Substitutions in a minibinder directed at an AAA domain protein

A histidine in the N-terminal loop marked the modelled binding site on the target, an AAA domain protein from unclassified Peptostreptococcaceae. A phenylalanine lay in the same loop, and the adjoining strands presented a valine, a tyrosine, a leucine and a pair of lysines. The binder was a helical protein of 91 residues. All structures and binding outcomes described here were computational estimates, and none was measured.

Target sequence, possibly one domain of the full protein: MFMKHLVLDLGKKFDGKKCYVLIDRNVIISGQTGCGRSTYAKFLASQDDMVEFTDDVATLDNLKPNTKLVILDDVYKVEDQLGLQEKIEELNKKDIYVGLVVISSRHINKIDIREAYVLRIKTSIENDRSIIFEDNNNMTQLLFDIE

Starting binder sequence: SKKYSREEMEEVLVRLVVAFSKGMNEEAVRELIEDLSPNERELFEELYREVKRRYERRGGRESPFRILAEVVKERYPEYAPYLSGLSGKSQ

In the starting model, the binder's first helix laid Val14, Arg15, Val17 and Val18 across a patch formed by target Val7 and Tyr20. Binder residues 55 and 63 to 65 met target Phe2 and His5, while Asp35 and Glu40 faced target Lys17. Each mutant was made from, and compared with, the best design up to that point, termed the parent.

The first mutant carried Glu11Lys in helix 1, where the glutamate had formed a salt bridge with target Lys13. The model expected binding to fall sharply. No reliable pose was obtained, so the new contacts could not be described. The charge reversal probably introduced repulsion, since this part of the target carried Lys13, Lys17 and Lys18.

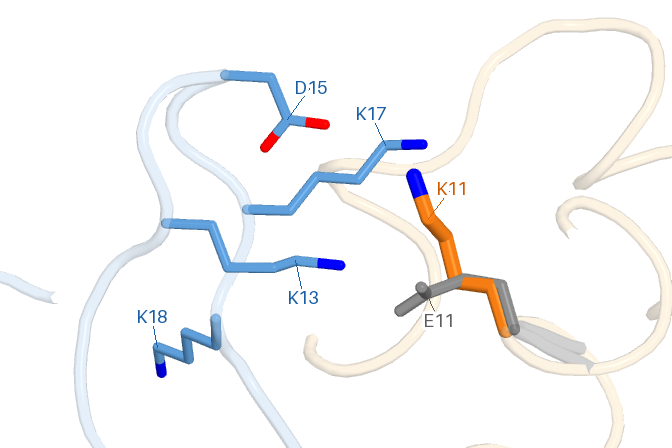
Glu11Lys is overlaid on the parent's pose near target Lys13, Asp15, Lys17 and Lys18, with the old side chain in gray, the new one in orange and target residues in blue. Only one of the repeated predictions is pictured each time, with dashes for its possible hydrogen bonds; the text counts only contacts that most of the models share.

Arg15Asp replaced a helix 1 arginine that had rested against target Tyr20. When introduced into the binder, it was predicted to impair binding severely. The model could not place this mutant with confidence. An arginine can lay its long chain and flat guanidinium group along an aromatic ring, and the short aspartate probably could not supply that cover.

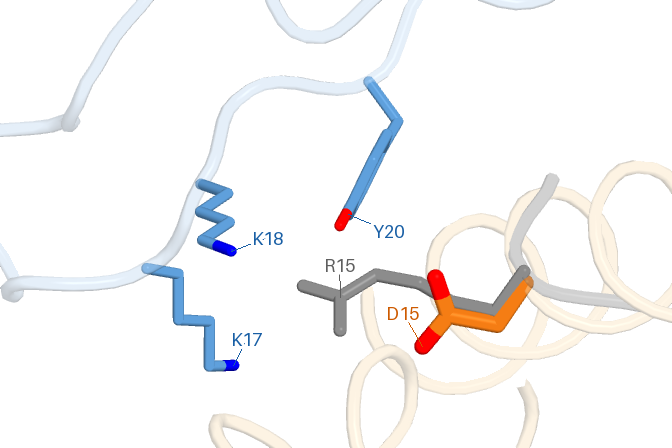
Arg15Asp is overlaid on the parent's pose beside target Lys17, Lys18 and Tyr20.

Asp35Asn removed the charge from a loop residue that had packed against target Lys17 and hydrogen bonded to the backbone of Lys18. For this mutant, the modelled interface bound about as well as before. Asn35 instead contacted target Gly16 and bonded to its backbone, while binder Arg15 gained a hydrogen bond to the Lys18 backbone and Glu31 a salt bridge with Lys18. These contacts may have offset those lost. The substitution was not retained.

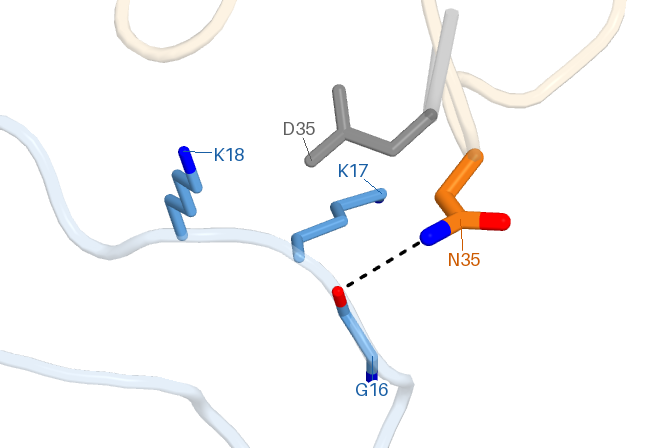
Asp35Asn is shown with target Gly16, Lys17 and Lys18.

Val17Thr/Asp35Gly/Leu86Tyr altered three separate positions. Val17 in helix 1 had touched target His5 and Val7, Asp35 had met Lys17 and Lys18, and Leu86 in helix 5 had touched His5. Predicted recognition of the target was poorer than in the parent, and the pose was uncertain. A hydroxyl in a nonpolar contact, a more flexible loop or a bulkier group beside His5 could each have contributed, but their effects could not be separated.

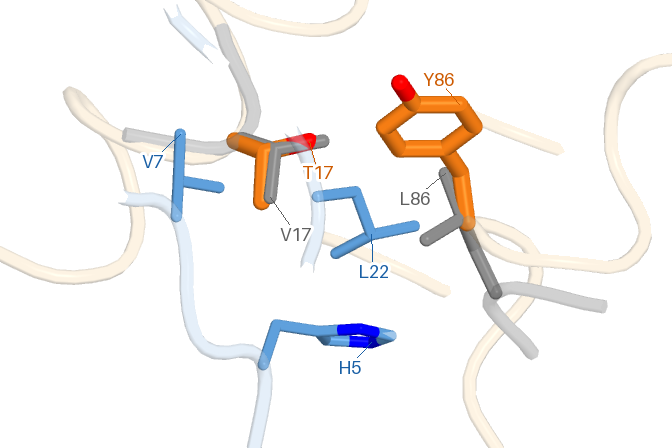
Val17Thr and Leu86Tyr are shown with target His5, Val7 and Leu22.

Ser21Asn changed a helix 1 serine that had hydrogen bonded to the backbone of target His5. With this substitution, computed binding went up. Asn21 kept the bond, and elsewhere binder Arg15 gained a hydrogen bond to the backbone of target Lys18 and binder Leu86 a contact with target Leu22. The longer amide side chain may have reached the His5 backbone in a geometry that let the rest of the binder seat more closely. This mutant became the parent.

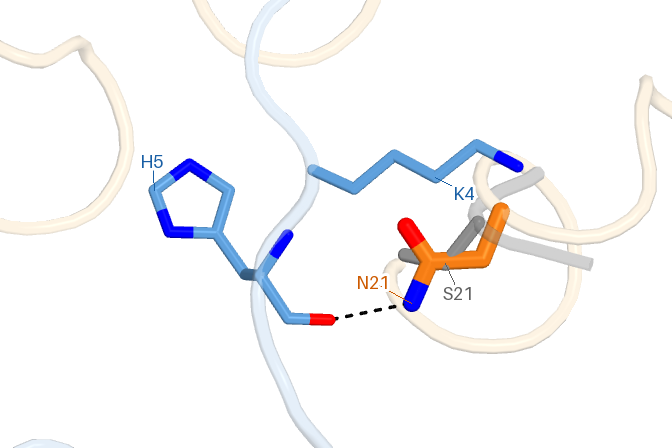
Ser21Asn is shown with target Lys4 and His5.

Tyr55Phe removed the hydroxyl from a helix 3 ring that had lain against target Phe2. The substitution was predicted to make the binder bind about as well as its parent. Phe55 preserved the contact, which suggested that the ring did the packing and the hydroxyl added little. Tyr55 was kept.

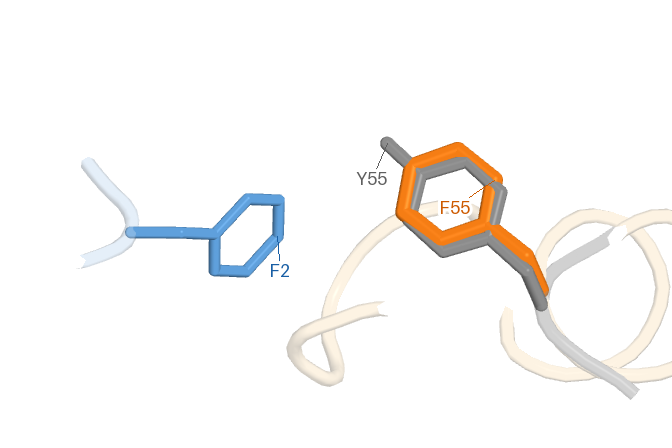
Tyr55Phe is shown with target Phe2.

The next mutant combined Glu11Asn/Glu62Val/Phe65Tyr. In this parent, Glu11 no longer bridged to target Lys13 and only grazed Lys18, loop residue Glu62 only brushed Phe2, and Phe65 in helix 4 packed against His5. The model expected binding to rise. Asn11 lay at the margin of target Lys17 and Lys18, Val62 remained marginal to Phe2, and Tyr65 kept the His5 contact. These small differences did not explain the gain, and no single substitution could be credited. The result did suggest that position 11 needed no acid, so the earlier lysine had probably suffered from its positive charge. All three substitutions were carried forward.

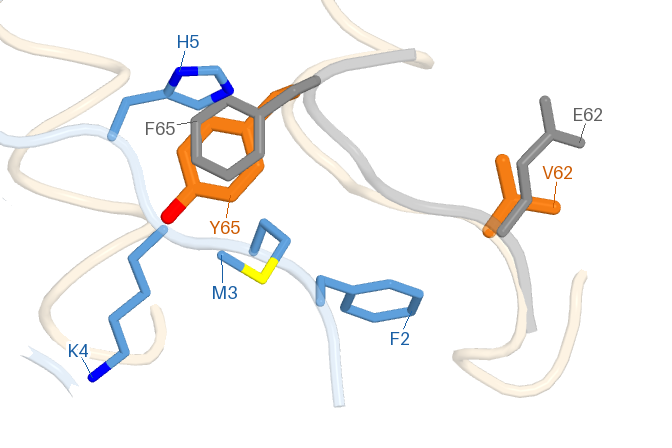
Phe65Tyr and Glu62Val are shown with target Phe2, Met3, Lys4 and His5.

Glu10Ile changed a helix 1 residue that had made no persistent contact with the target. Once introduced, it improved predicted binding. Ile10 made no persistent contact either, so the interface offered no explanation, although an indirect effect on the binder's own packing or charge was possible. The mutant became the new parent.

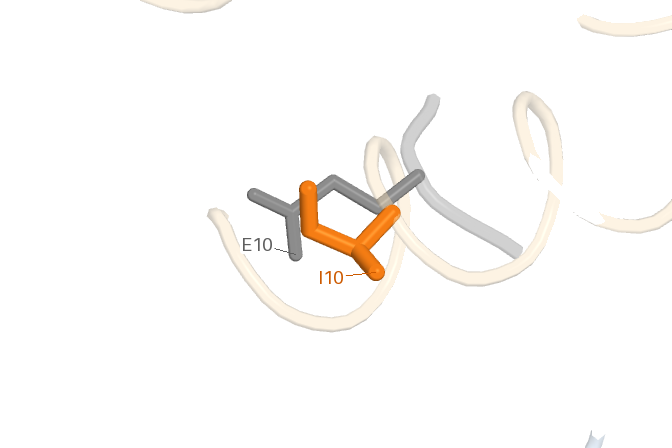
Glu10Ile is shown with no target residue close enough to be drawn.

Asp35Lys reversed the charge of the loop residue that hydrogen bonded to the backbone of target Lys18. For this mutant, the interface was predicted to bind far worse. Lys35 lost the bond and lay against target Gly16. Binder Val14, Asn21 and Tyr55 also lost contacts that they made in the parent with target Leu22, Lys4 and Phe2, respectively. Because neutral asparagine had been tolerated here, the likely cause was a positive charge beside target Lys17 and Lys18, which may have shifted the whole binder.

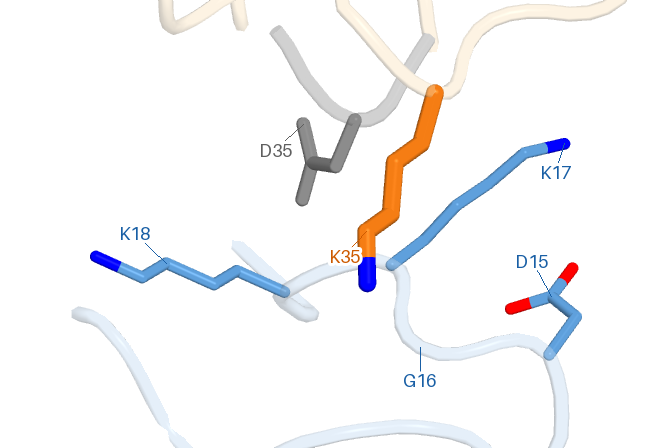
Asp35Lys is shown with target Asp15, Gly16, Lys17 and Lys18.

Tyr65Leu exchanged the ring that rested on target His5 for an aliphatic side chain. Computed recognition of the target was much poorer than in the parent. Leu65 still touched His5, and binder Leu86 gained a contact with target Leu22, but Asn21 lost its packing against target Lys4. A nonpolar contact alone was apparently insufficient. The flat face of phenylalanine or tyrosine probably matched the histidine ring better than a branched chain did.

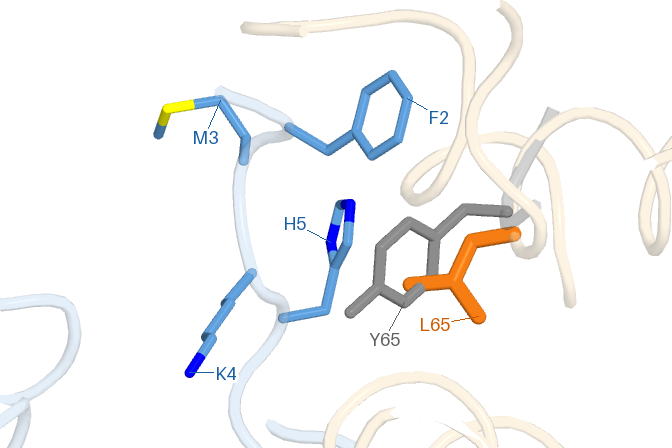
Tyr65Leu is shown with target Phe2, Met3, Lys4 and His5.

Asp35Glu lengthened the acidic loop residue bonded to the backbone of target Lys18 by one methylene group. With this change, predicted binding stayed about level. Glu35 kept the hydrogen bond and added packing against target Lys17 and Lys18, while binder Glu7 came near the like charge of target Asp15. The loop appeared to accommodate either acid, and the extra contacts brought no net benefit. Asp35 was kept.

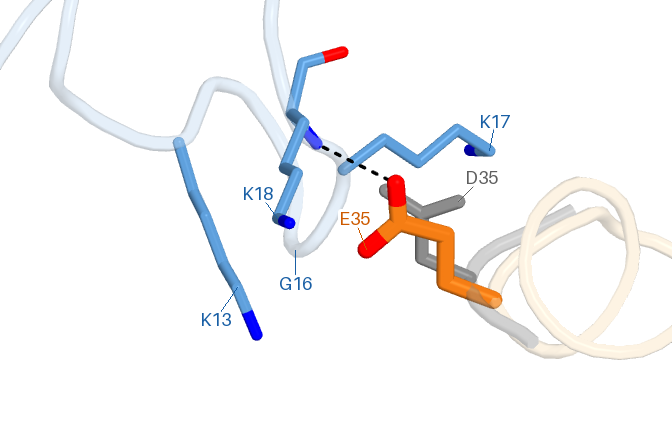
Asp35Glu is shown with target Lys13, Gly16, Lys17 and Lys18.

Tyr65Asp put a short acid in place of the ring lying against target His5. The model indicated that it made the binder bind much more weakly. Asp65 remained in contact with His5, but binder Val14 lost its packing on target Val21 and Leu22, and Asn21 its packing on Lys4. As with leucine, removal of the aromatic surface seemed to loosen the interface beyond the substituted position, and partial burial of a carboxylate may have added to the cost.

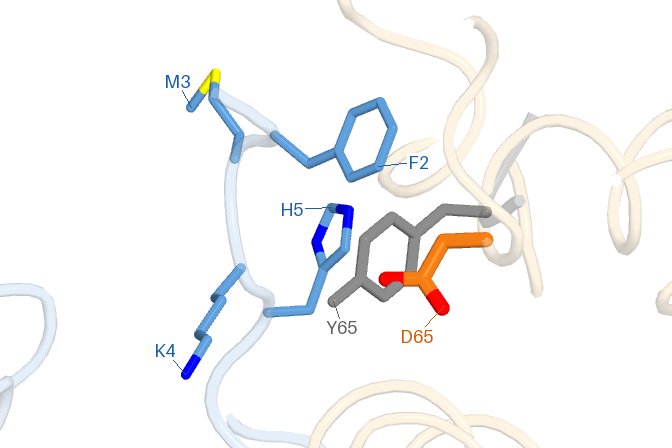
Tyr65Asp is shown with target Phe2, Met3, Lys4 and His5.

In Arg61Ala/Tyr65Arg/Leu86Val, the replaced loop arginine had made only glancing contact with target Phe2, whereas Tyr65 and Leu86 had both packed against His5. The model expected binding to fall steeply, and it found no dependable pose. Loss of the ring at position 65 was a plausible cause given the single mutants there, but the shorter residues at 61 and 86 could also have contributed.

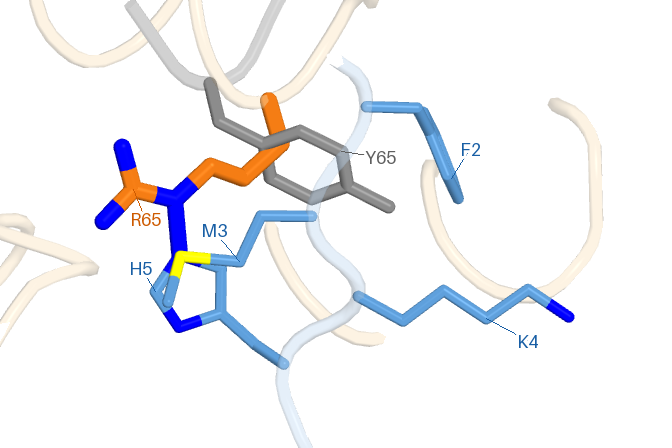
Tyr65Arg is shown with target Phe2, Met3, Lys4 and His5.

Tyr65Pro replaced the helix 4 partner of target His5 with a proline, directly after binder Pro64. In the model, it greatly impaired binding. Pro65 still touched His5, and the only change noted elsewhere was the approach of binder Glu7 to the like-charged target Asp15. Proline's small, saturated ring probably could not stand in for an aromatic face, and it may also have constrained the start of the helix.

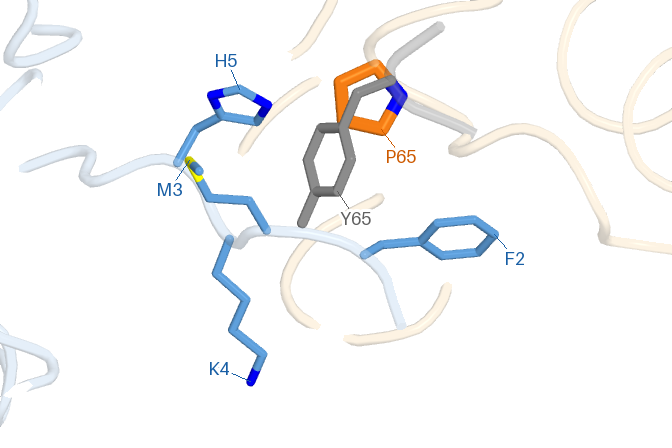
Tyr65Pro is shown with target Phe2, Met3, Lys4 and His5.

Asn21Val changed the helix 1 residue that packed against target Lys4 and hydrogen bonded to the His5 backbone. For this mutant, the computed interface bound far worse, and no pose could be assigned with confidence. Unlike serine and asparagine, valine has no side-chain group able to form a hydrogen bond, so it probably left the target's backbone without a partner at this point.

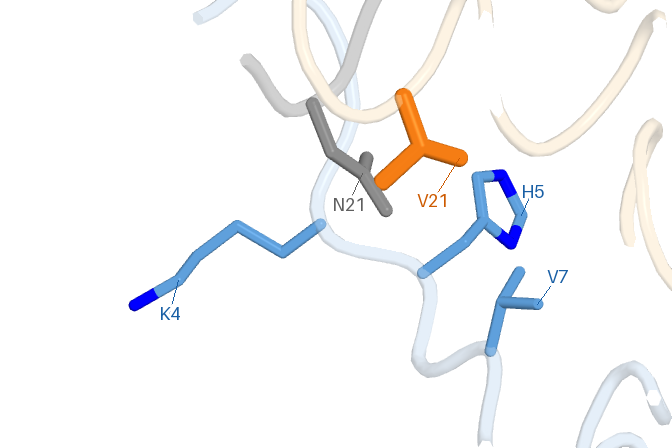
Asn21Val is shown with target Lys4, His5 and Val7.

Ser63Leu enlarged a loop residue that had touched target Phe2. Predicted recognition of the target was poorer than in the parent. Leu63 still contacted Phe2, and binder Arg6 gained a contact with target Asn138, but Tyr55 and Pro64 both lost their packing on Phe2. The larger side chain appeared to crowd the phenylalanine away from its other partners.

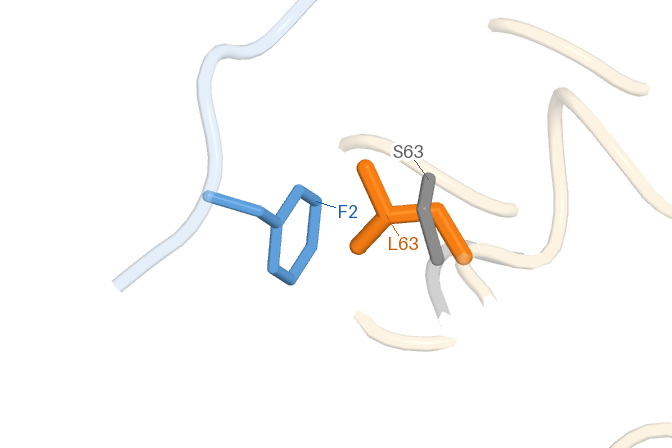
Ser63Leu is shown with target Phe2.

The best design overall was the parent established by Glu10Ile, which differed from the start by Glu10Ile/Glu11Asn/Ser21Asn/Glu62Val/Phe65Tyr. Its interface was modelled with confidence, and it was predicted to bind far better than the starting binder.

Final binder sequence: SKKYSREEMINVLVRLVVAFNKGMNEEAVRELIEDLSPNERELFEELYREVKRRYERRGGRVSPYRILAEVVKERYPEYAPYLSGLSGKSQ

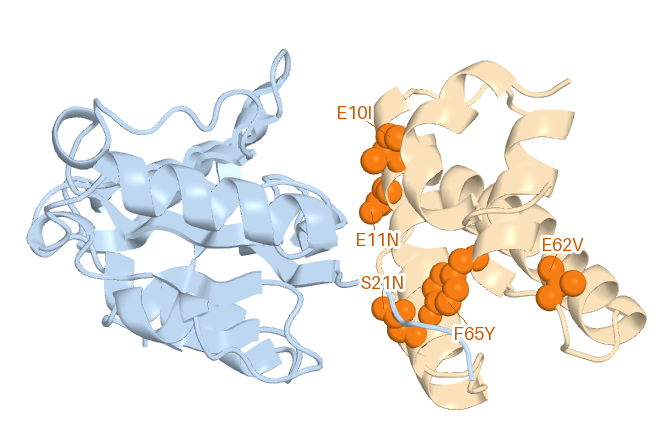
The whole final complex is shown with the target in pale blue, the binder in pale orange and the side chains that differ from the start as orange spheres.

Taken together, the predictions favored an aromatic ring at binder position 65 against target His5, where leucine, aspartate and proline each cost heavily despite keeping contact. They also favored a hydrogen-bonding side chain at position 21 for the His5 backbone, with asparagine preferred to serine and valine strongly disfavored. Target Phe2 was suited by either tyrosine or phenylalanine at 55 and by the small serine at 63, beside Pro64, rather than a bulky leucine.

Along the target's strands, the predictions favored arginine over aspartate at binder position 15, which covered Tyr20 and bonded to the Lys18 backbone. Binder Val14, Val17 and Val18 covered target Val7, Tyr82 met Leu22, Leu86 met His5 and Glu40 paired with Lys17, although none of these was tested alone. Near the target's lysines, acidic or neutral amide side chains were accepted at binder positions 11 and 35, and lysine was the residue to avoid at both. Isoleucine was favored over glutamate at position 10, for reasons the contacts did not reveal.